Target, an ArsR-family transcriptional regulator from Eremococcus coleocola: MQHEHELVQIFKLLGHPIRLTIVKLLSDADHMTVGAIVDAVELPQPTVSQQLAKLKAGNIVDAERAGTNVKYSLSNPIVKQIVKDIK

Starting antibody Fv, with each chain numbered sequentially: VH: EVQLLESGGGVVQPGGSLRLSCAASGFKSKAYSENWVRQAPGRGLEWVSAIGAVLGRTYYADSVKGRFTISRDNSKNTLYLQMNSLRAEDTAVYYCAKNELLERDGSQGIVIYYWGQGTLVTVSS VL: DIVMTQSPLSLPVTPGEPASISCRSSQSLLHIDGNNRLDWYLQKPGQSPQLLIYLASNRASGVPDRFSGSGSGTDFTLKISRVEAEDVGVYYCMQSLEKRLTFGQGTRLEIK

In silico complex, binder last:
Amino acid sequence: MQHEHELVQIFKLLGHPIRLTIVKLLSDADHMTVGAIVDAVELPQPTVSQQLAKLKAGNIVDAERAGTNVKYSLSNPIVKQIVKDIK
Amino acid sequence: EVQLLESGGGVVQPGGSLRLSCAASGFKSKAYSENWVRQAPGRGLEWVSAIGAVLGRTYYADSVKGRFTISRDNSKNTLYLQMNSLRAEDTAVYYCAKNELLERDGSQGIVIYYWGQGTLVTVSS
Amino acid sequence: DIVMTQSPLSLPVTPGEPASISCRSSQSLLHIDGNNRLDWYLQKPGQSPQLLIYLASNRASGVPDRFSGSGSGTDFTLKISRVEAEDVGVYYCMQSLEKRLTFGQGTRLEIK
């Protein structure tokens, strides 16, 4: 089933401490640049960028340009609800 | 309304201990780091310690490392500074300070924005 | 640690005239995101510090537009276009590039 496949993929992606942390952080803000996410989670930028790429590939976050900066936001409605419930 | 309220300051002898508290209220998010900053009488600001809101990593100025411990109780929304082996040079007003995500004209940063009123610690014999 | 050096340390100013405060860091504050991690604070007499400028040039909410910040890398400037009596206090620059934050020594602005 397509819905159950999507849910399994979401749980796989959220079942990682760094990715879950980033998703929870993004639930509190409209957008965050990579630099702001790095500062908030206190991990090396390559590590953060790698996890953001996985979240984007899994359709959990979107990246949007805002002038000279790229900003990430939580875009998946299922993930938004999951994070709201576990907070 | 957002508020930070320090307590626990007082007079203590050298070698003694104190625990400072900073109660936070009115914040919507706990996603950003919290700091202790001190100011000795007639002197400038000195950063003391920080704790990250997300992973809880702790950071210390060299002058206090090994003697001071920062911690947070999320259930009480309270930041702590345990100060051991106090010295005369630790005499200061201690501020808690909390970061916020600020944005202007596309620029975004996590910066210290909220400050408490401070609590005085005096280390003297 | 990154050393922050302010100049002047004492700044007497006639009301209505401009003021300028310099801040130099021992290493570049330019972050890989393109922003300089340099903030300015004002501590008025008897008060806690308050944020004036963040990321070198952005005014914090409620800060009058007579305050402006500029600079890049290791050299930064805070300017007040026309000093008012309420601007009296000590101005600090602070770097936030590293988690171990460091402040400048402070610049005391006084009305003469």

The site lay mostly along helices and loops. On the target, Thr21, Leu25, Ala40, Val41 and Leu43 offered nonpolar surface beside acidic Asp39 and Glu42. Heavy-chain CDR-H2 met Thr21 and Val41 through Leu43, CDR-H3 reached from Met32 to Lys71, and the light chain paired with both acids. All structures and binding outcomes here were computed, not measured. Each mutant was built on and compared with the best design so far, called the reference.

The first mutant combined heavy-chain Ile110Thr with light-chain Ile32Val and Asp33Glu, and it was predicted to bind far less favorably than the reference. Heavy-chain Ile110 had rested against target Ala36, Asp39 and Ala40, and light-chain Ile32 against target Gln45. Shrinking both may have cost nonpolar contact, but the mutant could not be placed reliably.

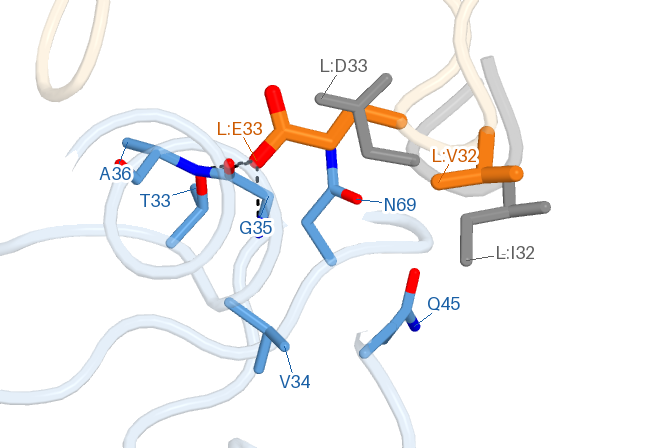
Light-chain Asp33Glu and Ile32Val near target Gly35, Gln45 and Asn69, with old side chains gray, new ones orange and target residues blue. In every panel, a dashed line is a polar contact in that particular model; a bond that most other predictions lack is treated as absent in the text.

Heavy-chain Val54Ser and Gly106Tyr sharply lowered predicted affinity. Val54 had covered target Thr21 and Val41, and the Gly106 backbone had hydrogen-bonded to target Asn69. No dependable pose emerged. Serine offers little nonpolar surface, and tyrosine may not have fitted where glycine did.

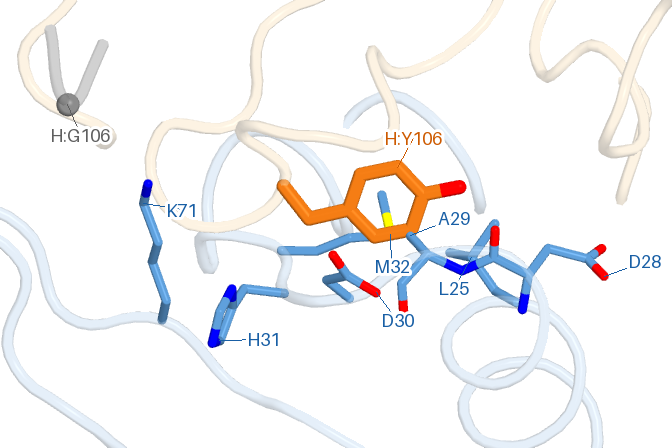
Heavy-chain Gly106Tyr, laid onto the reference pose, near target His31, Met32 and Lys71.

With heavy-chain Tyr32Leu and Tyr59Ile plus light-chain Lys99Arg, modelled binding got worse. Heavy-chain Ile59 lacked the hydroxyl that had bonded to target Glu42. Light-chain Arg99 kept the salt bridge to that acid but lost lysine's hydrogen bond to the target Asp39 backbone. Heavy-chain Leu32, like the tyrosine, only grazed the target.

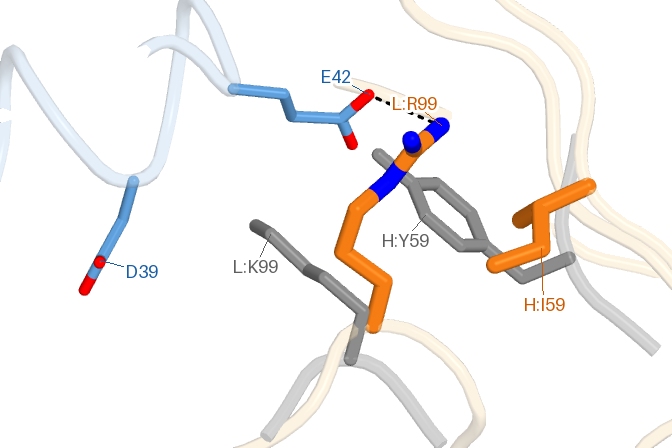
Light-chain Lys99Arg and heavy-chain Tyr59Ile beside target Asp39 and Glu42.

The mutant carrying heavy-chain Leu55Phe and light-chain His31Arg was predicted to bind more tightly, and became the reference. Light-chain His31 had only brushed target Asp39, whereas the longer, positively charged arginine formed a salt bridge with it. Heavy-chain Phe55 kept leucine's contact with target Leu43, and heavy-chain Tyr32 settled against target Ala40. The new charge pair was a plausible contributor, though neither edit was tested alone.

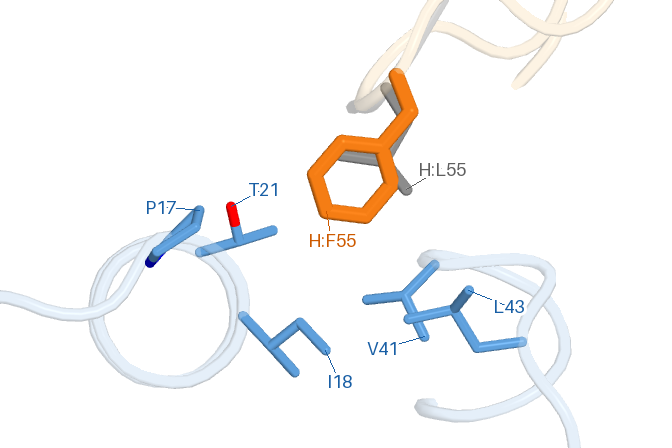
Heavy-chain Leu55Phe among target Ile18, Thr21, Val41 and Leu43.

For heavy-chain Ala31Ser, Tyr32Phe and Val54Leu, the predicted binding outlook was about neutral, and the reference stood. Ser31 hydrogen-bonded to target Asp28, Phe32 added target Ala29, and Leu54 spread from target Thr21 onto Leu25, Ala40 and Val41. Losses elsewhere may have offset these gains: heavy-chain Phe55 left target Leu43, and heavy-chain Glu103 left target His31.

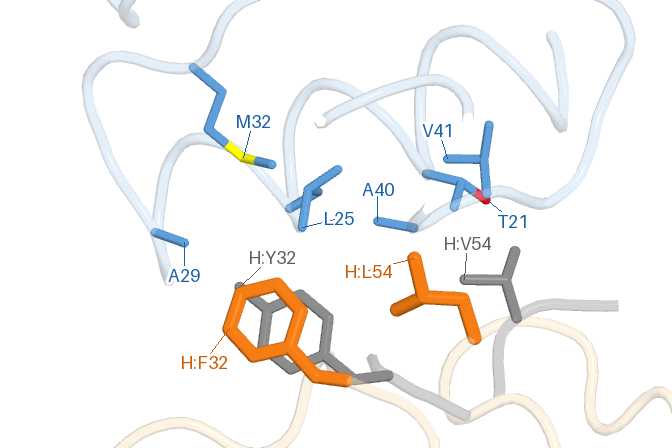
Heavy-chain Val54Leu and Tyr32Phe near target Thr21, Leu25, Ala29, Ala40 and Val41.

In simulations, heavy-chain Ser33Asp with light-chain Lys99Gln was predicted to bind much less favorably. The edits put an acid near target Glu42 and removed the lysine that had paired with it. Repulsion was a reasonable suspicion, but the complex was too uncertain to show it.

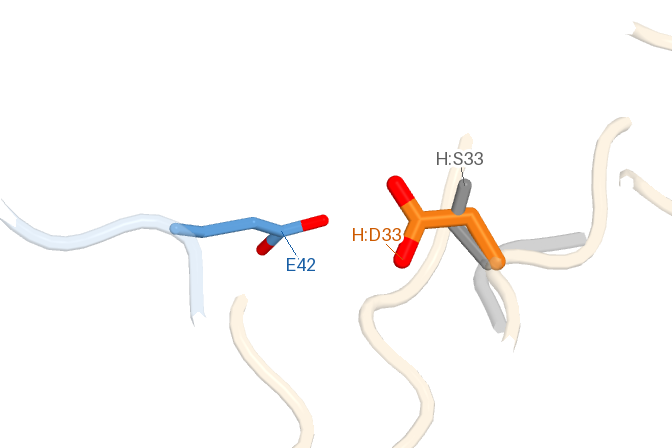
Heavy-chain Ser33Asp, laid onto the reference pose, beside target Glu42.

Against the same baseline, heavy-chain Tyr32Leu and Gln108Val greatly reduced predicted affinity and left no trustworthy pose. Tyr32 had touched target Ala40, while Gln108 had lain along target Met32 and Thr33 and hydrogen-bonded to the backbone of target His31 and Thr33. A valine side chain cannot make those bonds.

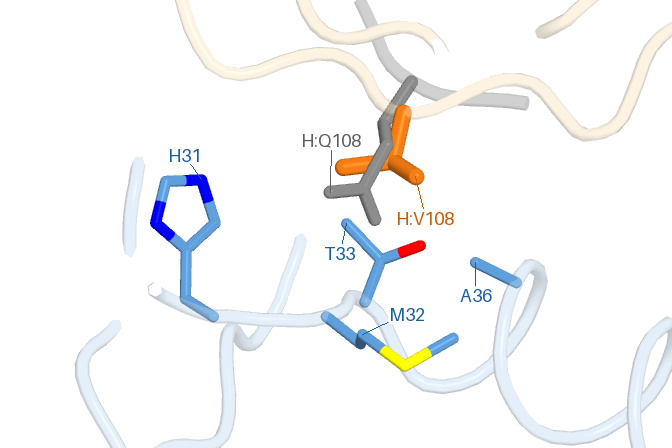
Heavy-chain Gln108Val, laid onto the reference pose, near target His31, Met32, Thr33 and Ala36.

When it came to heavy-chain Tyr32Pro, Phe55Leu and Arg57Glu, computed binding got far worse. Pro32 still touched target Ala40, but Leu55 lost hold of target Leu43. Arg57 had bonded to the target Glu42 backbone, whereas Glu57 put a like charge beside that acid, probably repelling it. The hydrogen bond from heavy-chain Tyr59 to target Glu42 also disappeared.

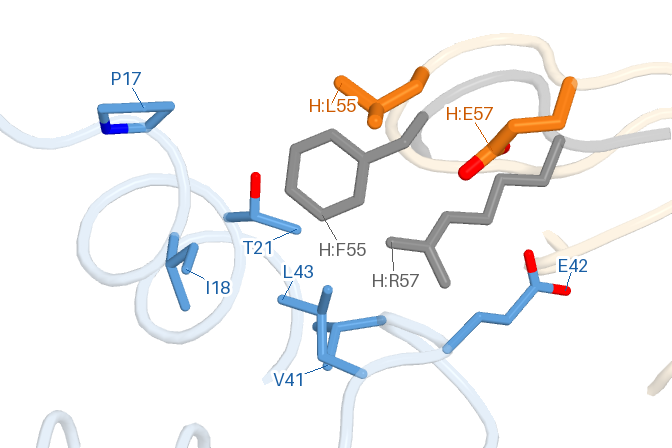
Heavy-chain Phe55Leu and Arg57Glu near target Val41, Glu42 and Leu43.

Heavy-chain Arg57Asn and Ile110Val with light-chain Arg37Lys gave a binder predicted to be tighter, and all were carried forward. Heavy-chain Asn57 gave up the backbone bond to target Glu42. Heavy-chain Val110 stayed against target Asp39 while trading Ala40 for Ala36, and light-chain Lys37 preserved the salt bridge to target Asp39. These contacts did not explain the gain.

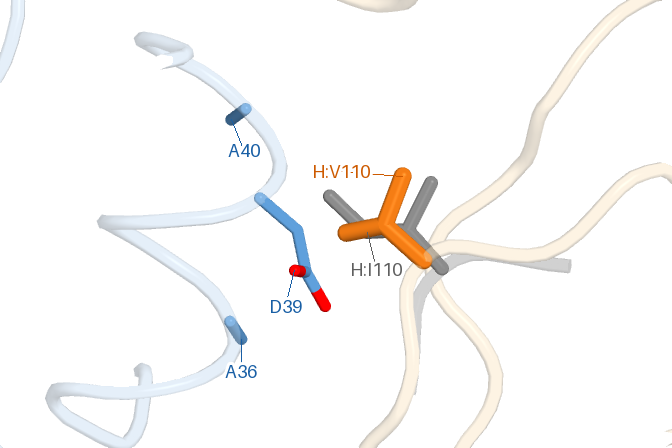
Heavy-chain Ile110Val beside target Ala36, Asp39 and Ala40.

The computed outlook for heavy-chain Leu101Tyr and Val110Phe was strongly negative. Tyr101 extended from target Met32 to Ala29 and Ala36, and Phe110 moved from target Ala36 and Asp39 to Met32 and Ala40. Meanwhile, heavy-chain Gly106 and Gln108 lost hydrogen bonds to target Lys71 and His31, respectively, suggesting that the rings crowded CDR-H3 out of its fit.

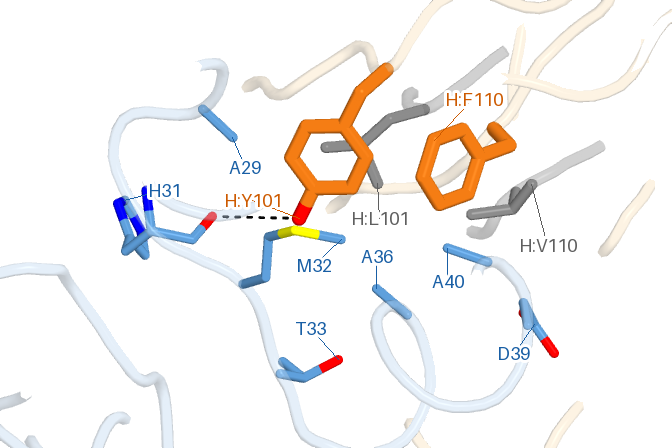
Heavy-chain Leu101Tyr and Val110Phe near target Ala29, Met32, Ala36 and Ala40.

The mutant with heavy-chain Val54Leu, Asn57Tyr and Thr58Ile was predicted to bind more favorably and became the reference. Leu54 again reached beyond target Thr21 to Leu25, Ala40 and Val41. Tyr57 lay against target Glu42 and Leu43, where asparagine had made no lasting contact, and neighboring Phe55 gained target Thr21 and Val41. Position 58 stayed off the interface. Broader nonpolar coverage probably helped, although Val54Leu had earlier appeared in a neutral mutant and could not take sole credit.

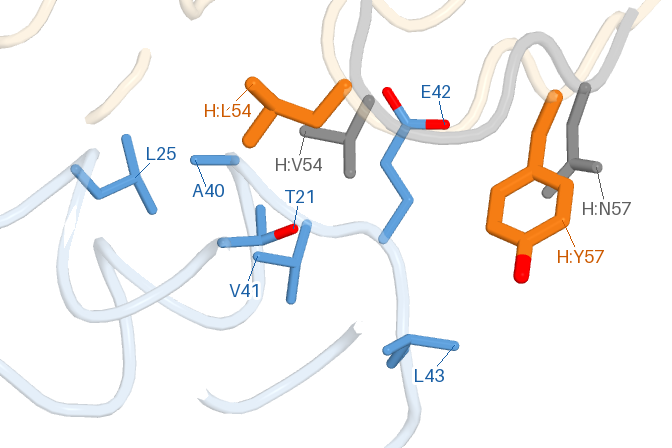
Heavy-chain Val54Leu and Asn57Tyr against target Thr21, Leu25 and Ala40 through Leu43.

From this baseline, heavy-chain Ser33Tyr and Leu54Thr with light-chain Asp33Ser lowered predicted affinity. Heavy-chain Tyr33 gained contact with target Asp39 and Glu42, including a backbone hydrogen bond, while light-chain Ser33 lost a marginal contact. Heavy-chain Thr54 bonded to the target Ala40 backbone but kept only Thr21 of leucine's nonpolar partners, and heavy-chain Tyr57 left target Leu43. The new bonds apparently did not repay the lost coverage.

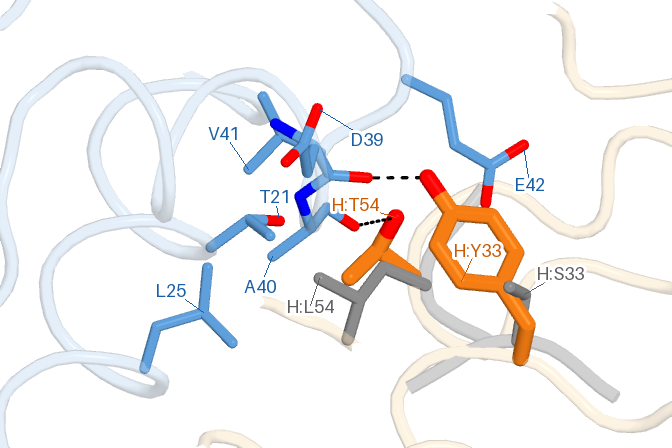
Heavy-chain Leu54Thr and Ser33Tyr near target Thr21, Leu25, Asp39, Ala40 and Glu42.

With heavy-chain Tyr57Arg and Leu101His plus light-chain Asp33Asn, modelled binding became much worse. Heavy-chain Arg57 only skimmed target Glu42 and Leu43, where the ring had sat, despite its complementary charge. Heavy-chain His101 still met target Met32, though as a more polar partner, and light-chain position 33 remained peripheral. Either heavy-chain edit could have been costly.

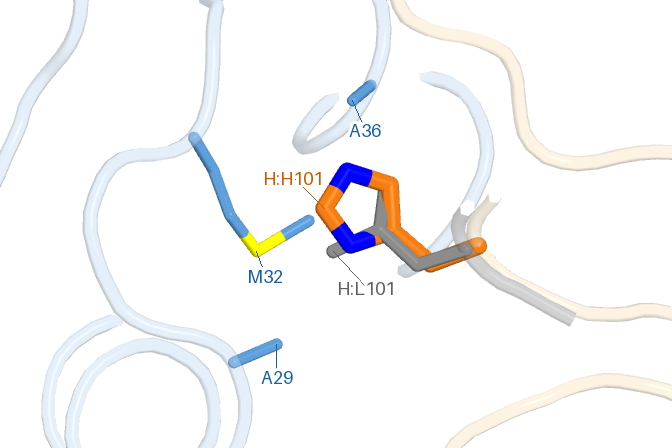
Heavy-chain Leu101His near target Ala29, Met32 and Ala36.

Heavy-chain Tyr32Phe, Leu54Asp and Leu101Phe produced a binder predicted to be far looser, in a different pose. Asp54 left the nonpolar patch and hydrogen-bonded to target Thr33. Phe101 moved from target Met32 to Val38, Glu42, Leu43 and Pro44, and Phe32 from target Ala40 to Asp39. The cost of burying a charge at heavy-chain position 54 may have driven the rearrangement.

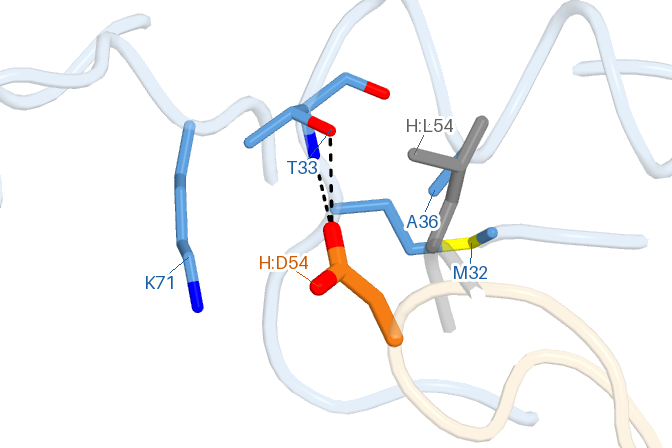
Heavy-chain Leu54Asp, with the old binder laid onto the new pose, near target Met32, Thr33, Ala36 and Lys71.

For heavy-chain Leu54Ile with light-chain Arg31Asn, the predicted outlook was negative. Heavy-chain Ile54 kept all of leucine's partners, although adjacent Phe55 lost target Ile18 and Leu43. Light-chain Asn31 lost both the salt bridge to target Asp39 and the hydrogen bond to the target Gly35 backbone. That supported a role for arginine without excluding a cost from isoleucine's branching.

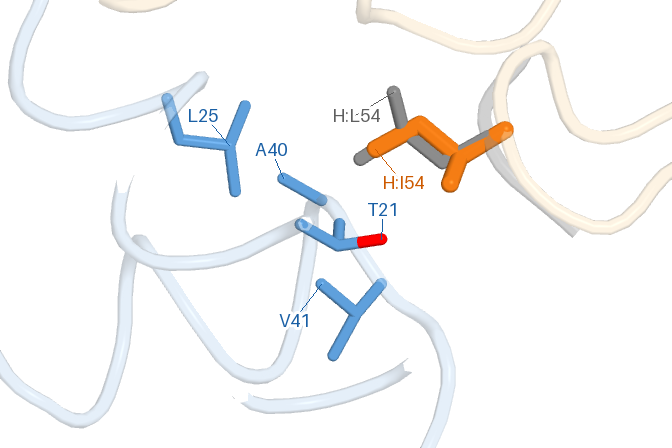
Heavy-chain Leu54Ile against target Thr21, Leu25, Ala40 and Val41.

In simulations, heavy-chain Tyr32Phe and Tyr59Leu with light-chain Lys99Asn gave a mutant predicted to bind less favorably. Heavy-chain Phe32 added target Leu25 and Ala29, but heavy-chain Leu54 withdrew from target Ala40 and Val41. Heavy-chain Leu59 lost the hydrogen bond to target Glu42, as isoleucine had. Light-chain Lys99 was by then only a marginal contact, as was its replacement, so the heavy-chain losses seemed the likelier cause.

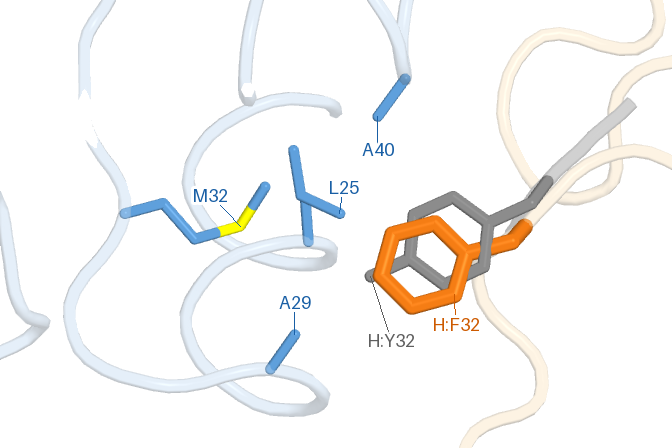
Heavy-chain Tyr32Phe near target Leu25, Ala29, Met32 and Ala40.

Heavy-chain Ala31Asp, Tyr32His and Leu101Glu lowered predicted affinity steeply, and no reliable complex was obtained. The original residues had sat near target Leu25, Ala40 and Met32, nonpolar surroundings that probably suited the new acids and histidine poorly.

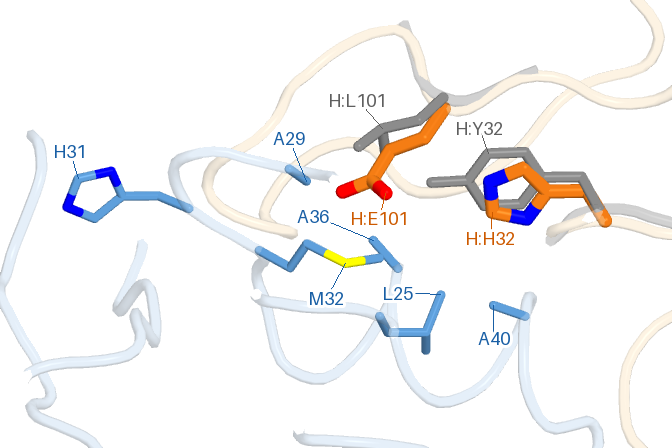
Heavy-chain Tyr32His and Leu101Glu, laid onto the reference pose, near target Leu25, Met32, Ala36 and Ala40.

The best design was the reference established by heavy-chain Val54Leu, Asn57Tyr and Thr58Ile. Relative to the start, it carried heavy-chain Val54Leu, Leu55Phe, Arg57Tyr, Thr58Ile and Ile110Val, plus light-chain His31Arg and Arg37Lys. It was predicted to bind far better than the start, with a confidently modelled interface.

Final design: VH: EVQLLESGGGVVQPGGSLRLSCAASGFKSKAYSENWVRQAPGRGLEWVSAIGALFGYIYYADSVKGRFTISRDNSKNTLYLQMNSLRAEDTAVYYCAKNELLERDGSQGVVIYYWGQGTLVTVSS VL: DIVMTQSPLSLPVTPGEPASISCRSSQSLLRIDGNNKLDWYLQKPGQSPQLLIYLASNRASGVPDRFSGSGSGTDFTLKISRVEAEDVGVYYCMQSLEKRLTFGQGTRLEIK

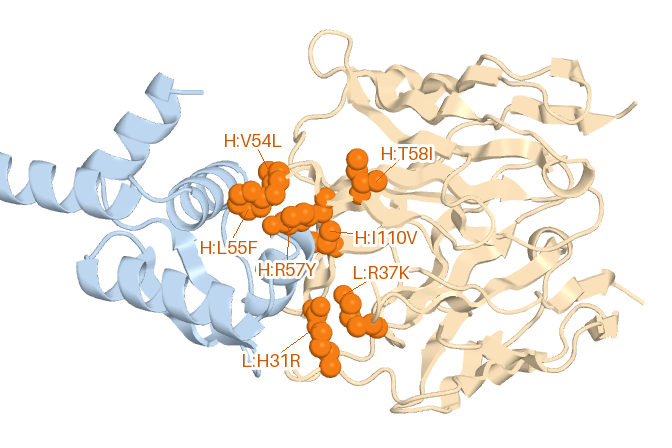
The whole final complex, with the target pale blue, the binder pale orange and side chains that differ from the start as orange spheres.

Because edits always came in groups, the preference at any one position remained an inference. The predictions favored broad nonpolar coverage of target Ile18, Thr21, Leu25, Ala40, Val41 and Leu43, supplied by heavy-chain Leu54, Phe55 and Tyr57, with Tyr32 alongside. They favored positive side chains at light-chain positions 31 and 37 for target Asp39, and a hydrogen-bond donor, heavy-chain Tyr59, for target Glu42. In heavy-chain CDR-H3, they favored aliphatic Leu101 and compact Val110 against target Met32 and Ala36, with Glu103, Gly106 and Gln108 retained for polar contacts to target Lys71, Asn69 and the His31 and Thr33 backbone. They disfavored acids near target Glu42, polar or charged residues at heavy-chain positions 54 and 101, and added rings in CDR-H3, even where these made new contacts.